Antibody Fv design against the ADAM2 disintegrin domain

The target was the disintegrin domain of human disintegrin and metalloproteinase domain-containing protein 2 (ADAM2). The site consisted of a helical patch with exposed hydrophobic side chains and several loops rich in glutamate and cysteine. All structures and outcomes here were computed rather than measured, so each binding effect is a prediction.

Target sequence: QAVCGNAKLEAGEECDCGTEQDCALIGETCCDIATCRFKAGSNCAEGPCCENCLFMSKERMCRPSFEECDLPEYCNGSSASCPENHYVQT

Starting Fv: VH: EVQLVQSGAEVKKPGASVKVSCKASGYAFTRLSIHWVRQAPGQGLEWIGYIYPGEDFTTYRRKFQGRVTMTADTSTSTVYMELSSLRSEDTAVYYCARKRQNGPAFDYWGQGTLVTVSS VL: DVQVTQSPSSLSASVGDRVTITCRSSQSLLHSNGKNLLSWYLHKPGKAPQLLIYEASNRASGVPDRFSGSGSGTDFTLTISSLQPEDFATYYCQQSYPHPYTFGQGTKVEIK

Predicted structure:
């Protein structure tokens, strides 16, 4: 059962940083704490491809290459998570 | 209250490695990235990279790629930075710092760890 | 990499003086959400840096209102309206838009 304000991201919530005090402790300003939905102009609140409440695009390399066949990964503008690892075909 | 507490000063010889710890408390550890910044004597601040503990995800500044490794232990709310193949120019105070998600900036810093690299 | 350059490198001032420090970025720091991703820090020897200003003009919690930030795009200013003895420190601007994050070279403010 979804409960807005419990700091758990649950079904029906876009975000949940907890109580007003919990959100202040982490500097969360992307989430409307009354509704657990993103504020206007925001599409994320956390993650390696989320910065300043917005998805990062290919400007942000989120996973570097460590092997010759391993490609670096970049954010894609539609997810707060770094895309899965990709390899160059030989 | 939000706190970042770092491990103590280290003295190392060239070619060695150092591992500095940063224990975070007073906030939800996995929600925010922890960055490492250093200051060599007489120099300004230099960003090294960060770890996002929620996904155990890291990114490093290019000059440190291959020499730095950052890890996190969520059970102890501690991040570690290991810098290998030390040189005299790596002598610096190393800080961990927490980054705000909105309005990105380093709002809480560890007390700093002096790493001295000398023969 | 985005360069941020501070001016002056150092200054001497008396208690009560108005102090102005500038920071210029090699490219715009204006994010698509309308915010400038530039912050200011105070750093005293033997202490951790302290956040003063984020998003160019927002004072961090607990920072006295004699500190203010302004500017947009590539040119930014930190102002201390009435310098206090505890304001003796080195000040850094920092851009937090593209990686790698970069700091200005610092401005040392000395109390006469």
């Amino acid at each position: 059962q979804a409960v807005c304000g419990n700091a758990k991201l649950e079904a029906g919530e876009e975000c949940d940083c907890g109580t007003e005090q919990d959100c202040a402790l982490i500097g969360e300003t992307c989430c409307d704490i009354a509704t657990c939905r993103f504020k206007a102009g925001s599409n994320c609140a956390e993650g390696p491809c989320c910065e300043n409440c917005l998805f990062m695009s290919k400007e942000r390399m989120c996973r570097p290459s460590f092997e010759e066949c391993d490609l670096p990964e970049y954010c894609n503008g539609s997810s707060a998570s770094c895309p899965e690892n990709h390899y160059v075909q030989t | 209250e939000v706190q970042l507490v770092q491990s103590g000063a280290e003295v190392k010889k060239p070619g060695a490695s150092v591992k500095v710890s940063c224990k975070a408390s007073g906030y939800a550890f996995t929600r925010l990235s922890i960055h490492w910044v250093r200051q060599a004597p007489g120099q300004g601040l230099e960003w090294i990279g960060y770890i996002y503990p929620g996904e155990d995800f890291t990114t490093y500044r290019r000059k440190f790629q291959g020499r730095v490794t950052m890890t996190a232990d969520t059970s102890t709310s501690t991040v570690y930075m290991e810098l290998s193949s030390l040189r005299s120019e790596d002598t610096a105070v190393y800080y961990c710092a927490r980054k705000r998600q909105n309005g990105p900036a380093f709002d809480y810093w560890g007390q700093g760890t002096l790493v001295t690299v000398s023969s | 990499d985005v360069q941020v350059t501070q001016s002056p490198s150092s200054l001497s001032a008396s208690v009560g003086d108005r102090v102005t420090i500038t920071c210029r970025s090699s490219q715009s720091l204006l994010h698509s959400n309308g915010k400038n991703l530039l912050s200011w820090y105070l750093h005293k020897p033997g202490k951790a840096p302290q956040l003063l200003i984020y998003e160019a003009s927002n004072r961090a919690s607990g920072v006295p209102d004699r500190f203010s930030g302004s500017g947009s795009g590539t040119d930014f200013t930190l102002t201390i309206s009435s310098l206090q003895p505890e304001d003796f420190a080195t000040y850094y601007c920092q851009q937090s838009y593209p990686h790698p994050y970069t700091f200005g070279q610092g401005t040392k403010v000395e109390i006469k």

Binder residues carry HC (heavy chain) or LC (light chain), and residues without a prefix belong to the target. Numbering is sequential along each chain.

In the starting model, HC Tyr27, HC Arg31 and HC Leu32 gathered around Ile26, and HC Arg31 formed a salt bridge with Glu46. CDR-H2 covered Gly47 and Pro48, CDR-H3 reached Thr29, Glu51 and Asn52, and the light chain met Glu51, Leu54 and Arg60.

1. Checked in silico, HC Gln101→Arg + LC Pro98→Asn + LC His99→Leu looked like an upgrade on the starting binder. HC Gln101, in CDR-H3, had hydrogen-bonded to the Cys50 and Asn52 backbones. Arginine instead bonded backbone to backbone with Ile26 and formed salt bridges with Glu28 and Glu46, a plausible match for this acidic patch. In CDR-L3, LC Asn98 gained a hydrogen bond to the Glu59 backbone, while LC Leu99 gave up histidine's bond to Arg60 and only grazed Met61. The three effects could not be separated, and all three mutations entered the running best.

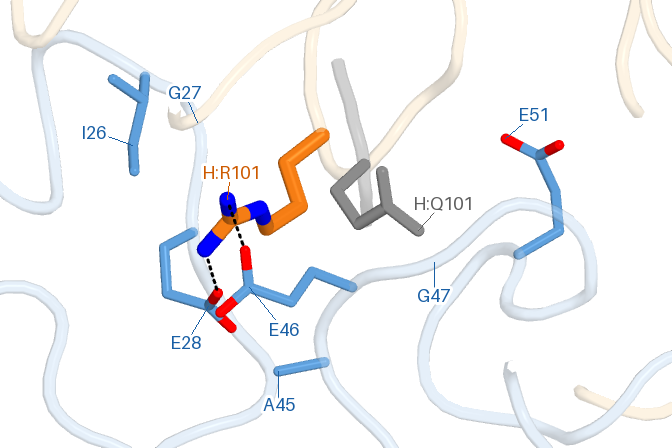
HC Gln101→Arg near Ile26, Glu28 and Glu46, with the old side chain gray, the new one orange and target residues blue. The close-ups each come from a single predicted structure, whose polar contacts are dashed; the discussion ignores those that don't recur across predictions.

2. HC Leu32→Trp + HC Phe57→Leu + HC Arg101→Asn was expected to weaken the complex greatly. In the running best, these positions supplied packing on Ile26, an aromatic ring against Pro48, Arg63 and Cys82, and salt bridges to Glu28 and Glu46. The mutant could not be placed reliably on the target, so its contacts were unknown. Disturbing all these regions at once may have been too much.

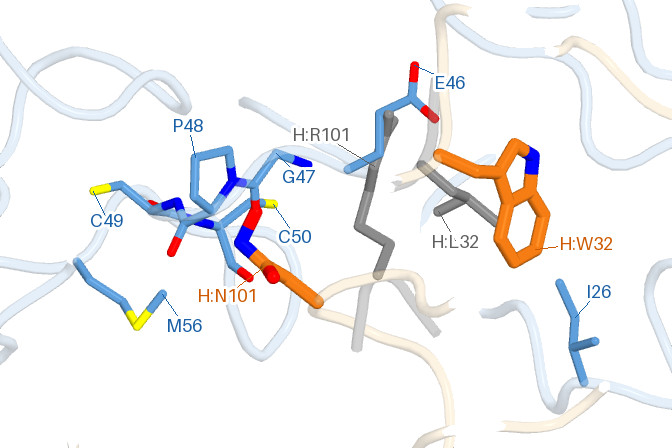
HC Arg101→Asn and HC Leu32→Trp with Ile26, Glu46 and Pro48, the old binder overlaid on the new pose.

3. The HC Thr59→Glu + HC Pro104→Val + LC Tyr101→Trp change was predicted to be neutral for binding. Glutamate in CDR-H2 rested against Arg63, which threonine had only brushed. Valine kept proline's packing on Glu51 and added a hydrogen bond from its backbone, while tryptophan remained marginal near Arg60. These gains may have been offset by HC Phe57 leaving Pro48 and Cys82 and HC Tyr52 losing its bond to Glu46. None of the mutations was kept.

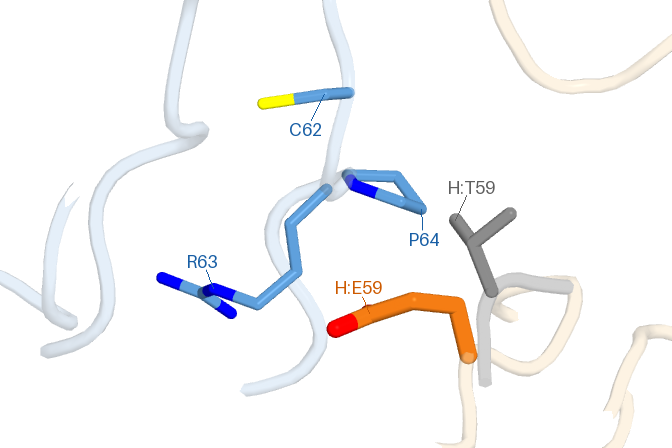
HC Thr59→Glu beside Cys62, Arg63 and Pro64.

4. For the HC Leu32→Val + HC Phe57→Leu + HC Arg101→Trp variant, predicted binding was weaker than that of the running best. No trustworthy pose emerged. Smaller side chains might have covered Ile26 and Pro48 less well, and tryptophan could not replace arginine's salt bridges, but the cause remained uncertain.

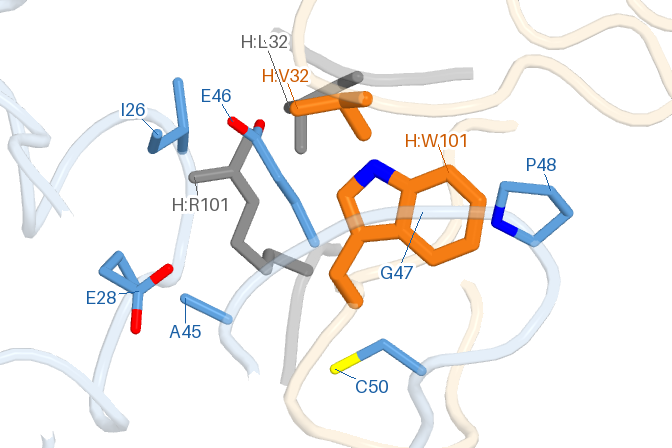
HC Arg101→Trp and HC Leu32→Val with Ile26, Glu28 and Glu46.

5. Checked in silico, LC Asn33→Gln looked like a wash. The longer amide in CDR-L1 kept the hydrogen bond to the Asn52 backbone and added packing against Asn52 and Leu54. Losses elsewhere, including the salt bridge from HC Lys99 to Glu51, perhaps cancelled the gain. Asparagine stayed.

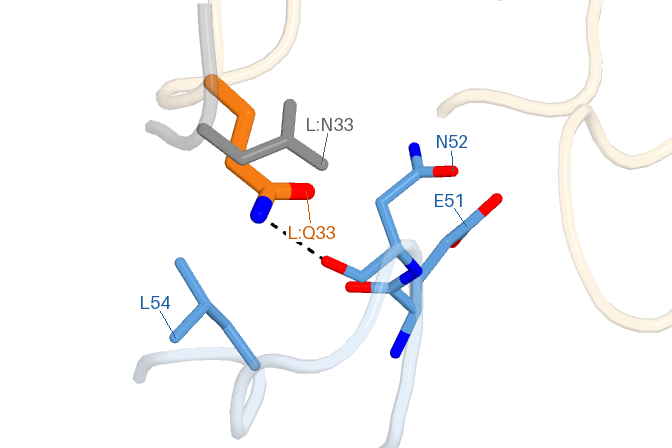
LC Asn33→Gln beside Glu51, Asn52 and Leu54.

6. HC Tyr52→His + HC Glu55→Met + HC Arg101→Asn was expected to leave the strength of the complex about unchanged. Histidine lost tyrosine's contacts with Glu46 and Gly47, and asparagine offered only a hydrogen bond to Glu28 in place of the salt bridges. Methionine, however, settled onto Gly47 and Pro48, which glutamate had scarcely reached. That packing, with one less negative charge near an acidic surface, may have compensated. The set was not adopted.

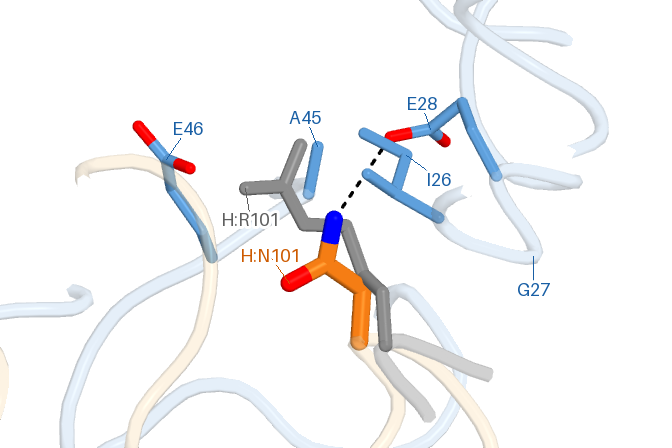
HC Arg101→Asn near Ile26, Glu28 and Glu46.

7. The HC Gly103→Thr change was computed to be neutral for binding. Glycine's backbone had hydrogen-bonded to Asn52, whereas threonine made only slight contact there. This suggested that the bond was dispensable and that CDR-H3 had room for a modest side chain. Glycine was retained.

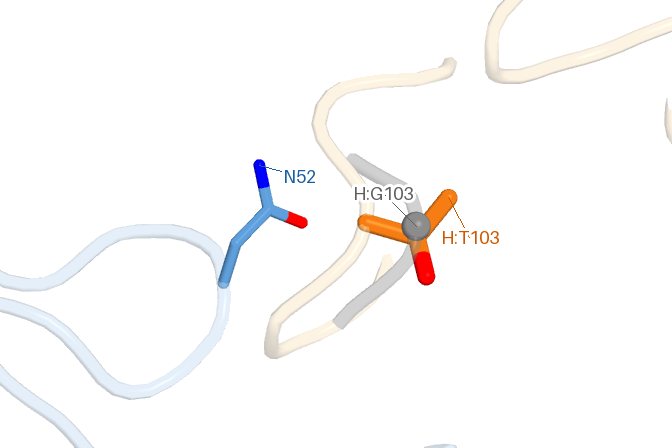
HC Gly103→Thr beside Asn52.

8. For the LC Leu99→Gln variant, modelled binding was weaker than that of the running best. Leucine had only skimmed Met61, while glutamine lay against Arg60 and bonded to it through its own backbone. The binder shifted, though, taking HC Tyr27 off Ile26 and HC Arg31 away from Asp16 and Glu46. The local polar gain apparently came at the expense of more useful CDR-H1 contacts.

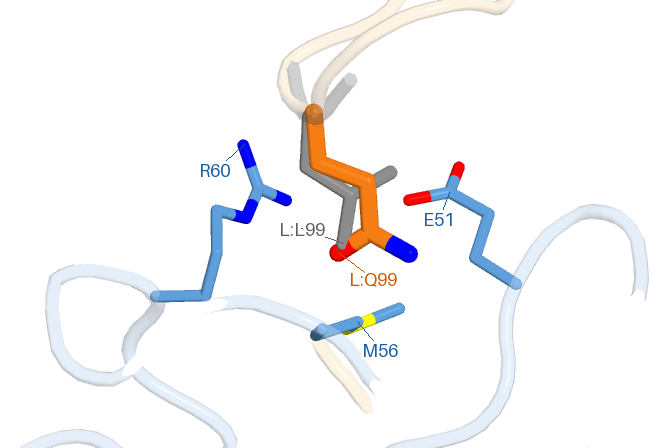
LC Leu99→Gln with Glu51, Met56 and Arg60, the old binder overlaid on the new pose.

9. Checked in silico, LC Asn33→Leu looked like a wash and was not kept. Leucine exchanged the hydrogen bond to the Asn52 backbone for hydrophobic contact with Leu54. Together with mutant 5, this suggested a tolerant position where an amide or an aliphatic side chain served about equally well.

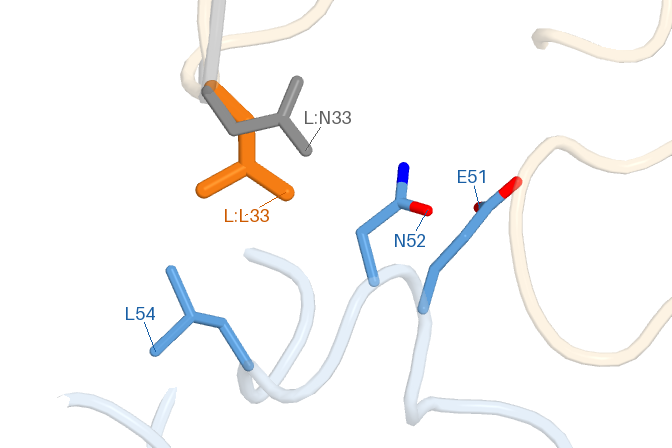
LC Asn33→Leu with Asn52 and Leu54, the old binder overlaid on the new pose.

10. HC Leu32→Trp + HC Gly103→Asn + LC Lys35→Thr was expected to weaken the complex. Tryptophan stayed on Ile26 and added a hydrogen bond to its backbone, but the other two positions lost touch with Asn52. The pose moved, separating HC Tyr27 from Ile26 and breaking bonds to Asp16 and Glu46. The bulky indole may have crowded CDR-H1, although it was not tested alone.

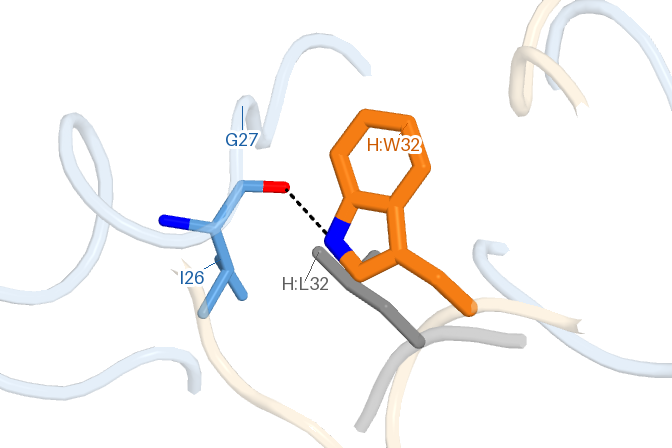
HC Leu32→Trp beside Ile26 and Gly27.

11. The HC Ala28→Leu + HC Thr30→Ala + HC Gly54→Arg change was predicted to help binding. None of the original residues had made lasting contact with the target. Leucine in CDR-H1 now reached Asp22 on the helix, and arginine in CDR-H2 formed another salt bridge with Glu46, while HC Ala30 remained out of contact. Longer side chains probably extended the interface while sparing most existing contacts, though no single mutation could be credited. This mutant became the running best.

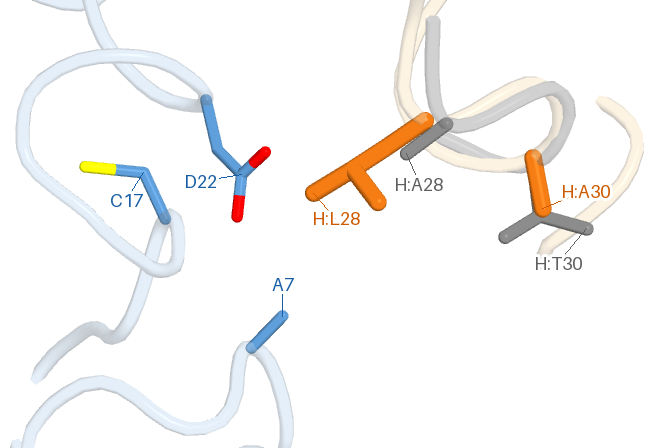
HC Ala28→Leu and HC Thr30→Ala with Ala7, Cys17 and Asp22.

12. For the HC Leu28→Thr + HC Gly103→Arg + LC Leu99→Phe variant, predicted binding was weaker than that of the running best. Threonine lost the Asp22 packing. Arginine gave up glycine's bond to Asn52 without pairing with nearby Glu51, so the added charge found no partner. LC Leu99 had by now settled on Cys62 and Pro64, but phenylalanine lay against Arg60 instead. HC Arg31 also lost its bonds to Ala7 and Asp16, which may have contributed.

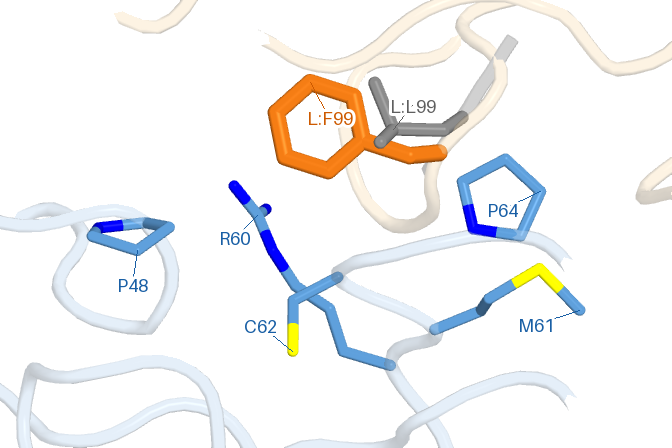
LC Leu99→Phe near Arg60, Met61, Cys62 and Pro64.

13. Checked in silico, HC Arg101→Gln + LC His31→Ala + LC Leu99→Phe looked like a downgrade. Glutamine hydrogen-bonded to Glu28 and the Ala45 backbone but could not keep the salt bridges. Alanine lost histidine's packing on Met56, while phenylalanine covered leucine's patch and Met61. Loss of charge was a plausible cause, though not an isolated one.

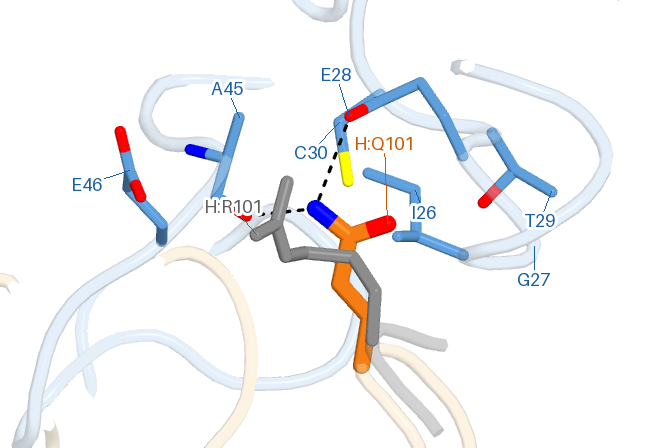
HC Arg101→Gln near Glu28, Ala45 and Glu46.

14. HC Leu28→Asn + HC Leu32→Val + HC Arg101→His was expected to weaken the complex. Asparagine left Asp22, while valine preserved contact with Ile26. Histidine, shorter than arginine and mostly uncharged, hydrogen-bonded to Glu46 and the Ala45 backbone but no longer reached Glu28. Reduced packing and poorer charge pairing could both have mattered.

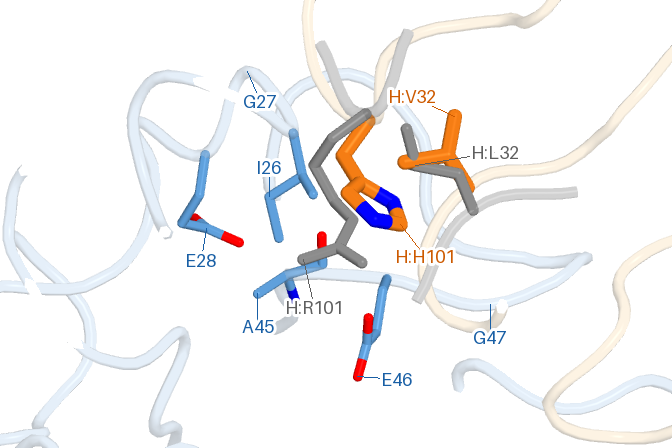
HC Arg101→His and HC Leu32→Val with Ile26, Glu28, Ala45 and Glu46.

15. The HC Arg101→Gln + HC Gly103→Phe + HC Pro104→Ser change was computed to hurt binding. Glutamine returned to Ala45 and the Cys50 backbone, leaving both glutamates, and phenylalanine found no stable partner. Serine replaced proline's packing on Glu51 with a hydrogen bond. Besides the lost salt bridges, replacing both glycine and proline may have altered the preferred shape of CDR-H3.

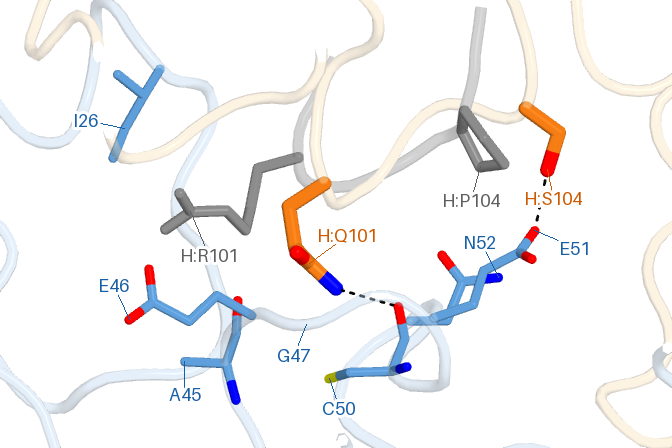
HC Arg101→Gln and HC Pro104→Ser with Ala45, Cys50 and Glu51.

16. For the HC Arg31→Tyr variant, modelled binding was weaker than that of the running best. Tyrosine kept the hydrogen bond to the Ala7 backbone and leaned on Ala7 and Ile26, but lost the Asp16 backbone bond and the Glu46 salt bridge. This single mutation suggested that arginine's charge and multiple hydrogen-bond donors were worth more here than aromatic packing.

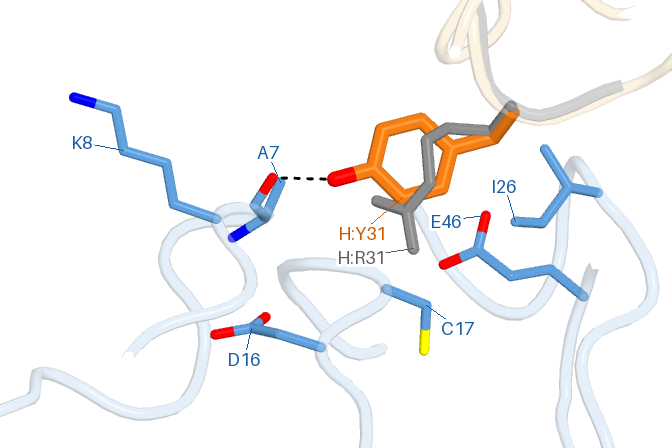
HC Arg31→Tyr near Ala7, Asp16, Ile26 and Glu46.

17. Checked in silico, LC His31→Ser looked like an upgrade. Histidine in CDR-L1 had rested on Met56, and serine's faint contacts with Glu51 and Arg60 did not explain the gain. Nearby, LC Asn33 met Leu54, LC Leu37 met Glu51, and LC Tyr97 hydrogen-bonded to Glu59, although HC Lys99 lost its salt bridge to Glu51. The small polar side chain may have let its neighbours sit closer; alanine had been tried only alongside other mutations. Serine was carried into the running best.

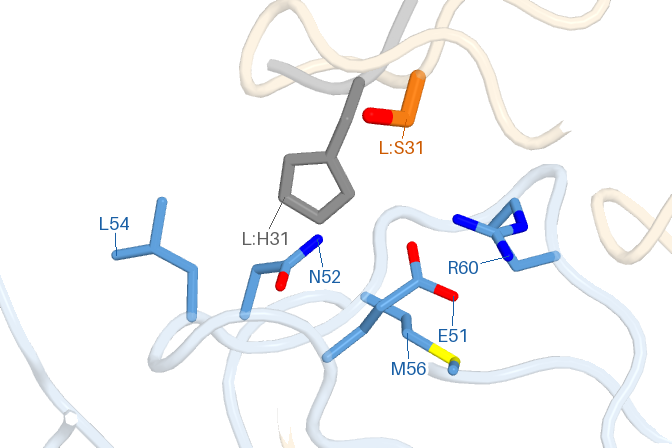
LC His31→Ser near Glu51, Leu54, Met56 and Arg60.

18. HC Tyr27→Val was expected to weaken the complex. Tyrosine's ring had lain against Ile26, whereas valine only brushed Asp22. HC Leu28 picked up contact with Ile26, but hydrogen bonds to the Ala7, Ile26 and Gly47 backbones disappeared. The large ring probably helped position the heavy-chain loops against the target.

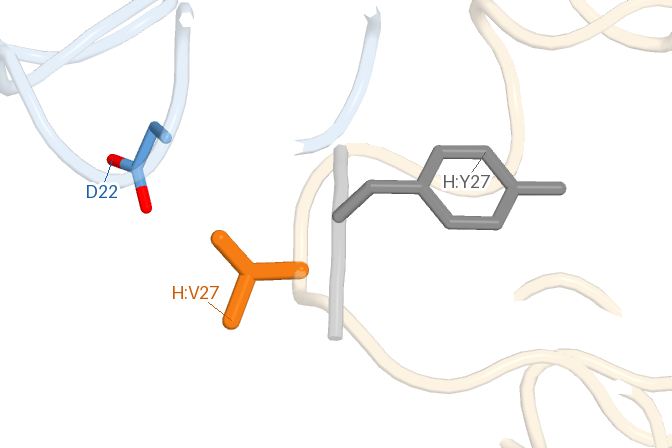
HC Tyr27→Val with Asp22, the old binder overlaid on the new pose.

The best design overall was mutant 17, carrying HC Ala28→Leu + HC Thr30→Ala + HC Gly54→Arg + HC Gln101→Arg + LC His31→Ser + LC Pro98→Asn + LC His99→Leu. It was predicted to bind far better than the starting Fv, with moderate confidence in the modelled interface.

Final Fv: VH: EVQLVQSGAEVKKPGASVKVSCKASGYLFARLSIHWVRQAPGQGLEWIGYIYPREDFTTYRRKFQGRVTMTADTSTSTVYMELSSLRSEDTAVYYCARKRRNGPAFDYWGQGTLVTVSS VL: DVQVTQSPSSLSASVGDRVTITCRSSQSLLSSNGKNLLSWYLHKPGKAPQLLIYEASNRASGVPDRFSGSGSGTDFTLTISSLQPEDFATYYCQQSYNLPYTFGQGTKVEIK

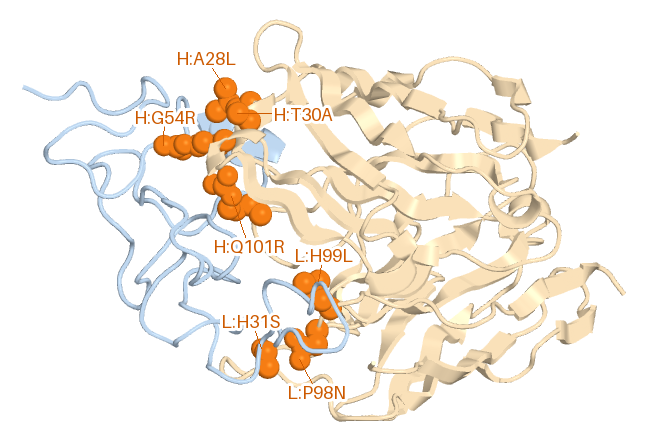
The whole final complex, with the target pale blue, the binder pale orange and side chains that differ from the start as orange spheres.

The predictions favored long, positive side chains around Glu28 and Glu46, supplied by HC Arg31, HC Arg54 and HC Arg101. Only HC Arg31 was tested alone, and mutants that replaced HC Arg101 fared worse except for the one that also introduced HC Met55. On the helix, the models favored aromatic HC Tyr27 and medium-sized HC Leu32 against Ile26, with HC Leu28 reaching Asp22. Aromatic HC Tyr52 and HC Phe57 covered the Pro48 region. On the light chain, they favored small LC Ser31, LC Asn98 bonding to the target backbone, and aliphatic LC Leu99 against Met61 and Cys62.

The clearest mutations to avoid, by prediction, were HC Tyr27→Val, HC Arg31→Tyr and LC Leu99→Gln. Replacements of HC Leu32 or HC Phe57, and residues larger than threonine at HC 103, fared poorly but were seen only in combinations. A new local contact generally brought no predicted benefit when it displaced the heavy chain's contacts around Ile26 and Glu46.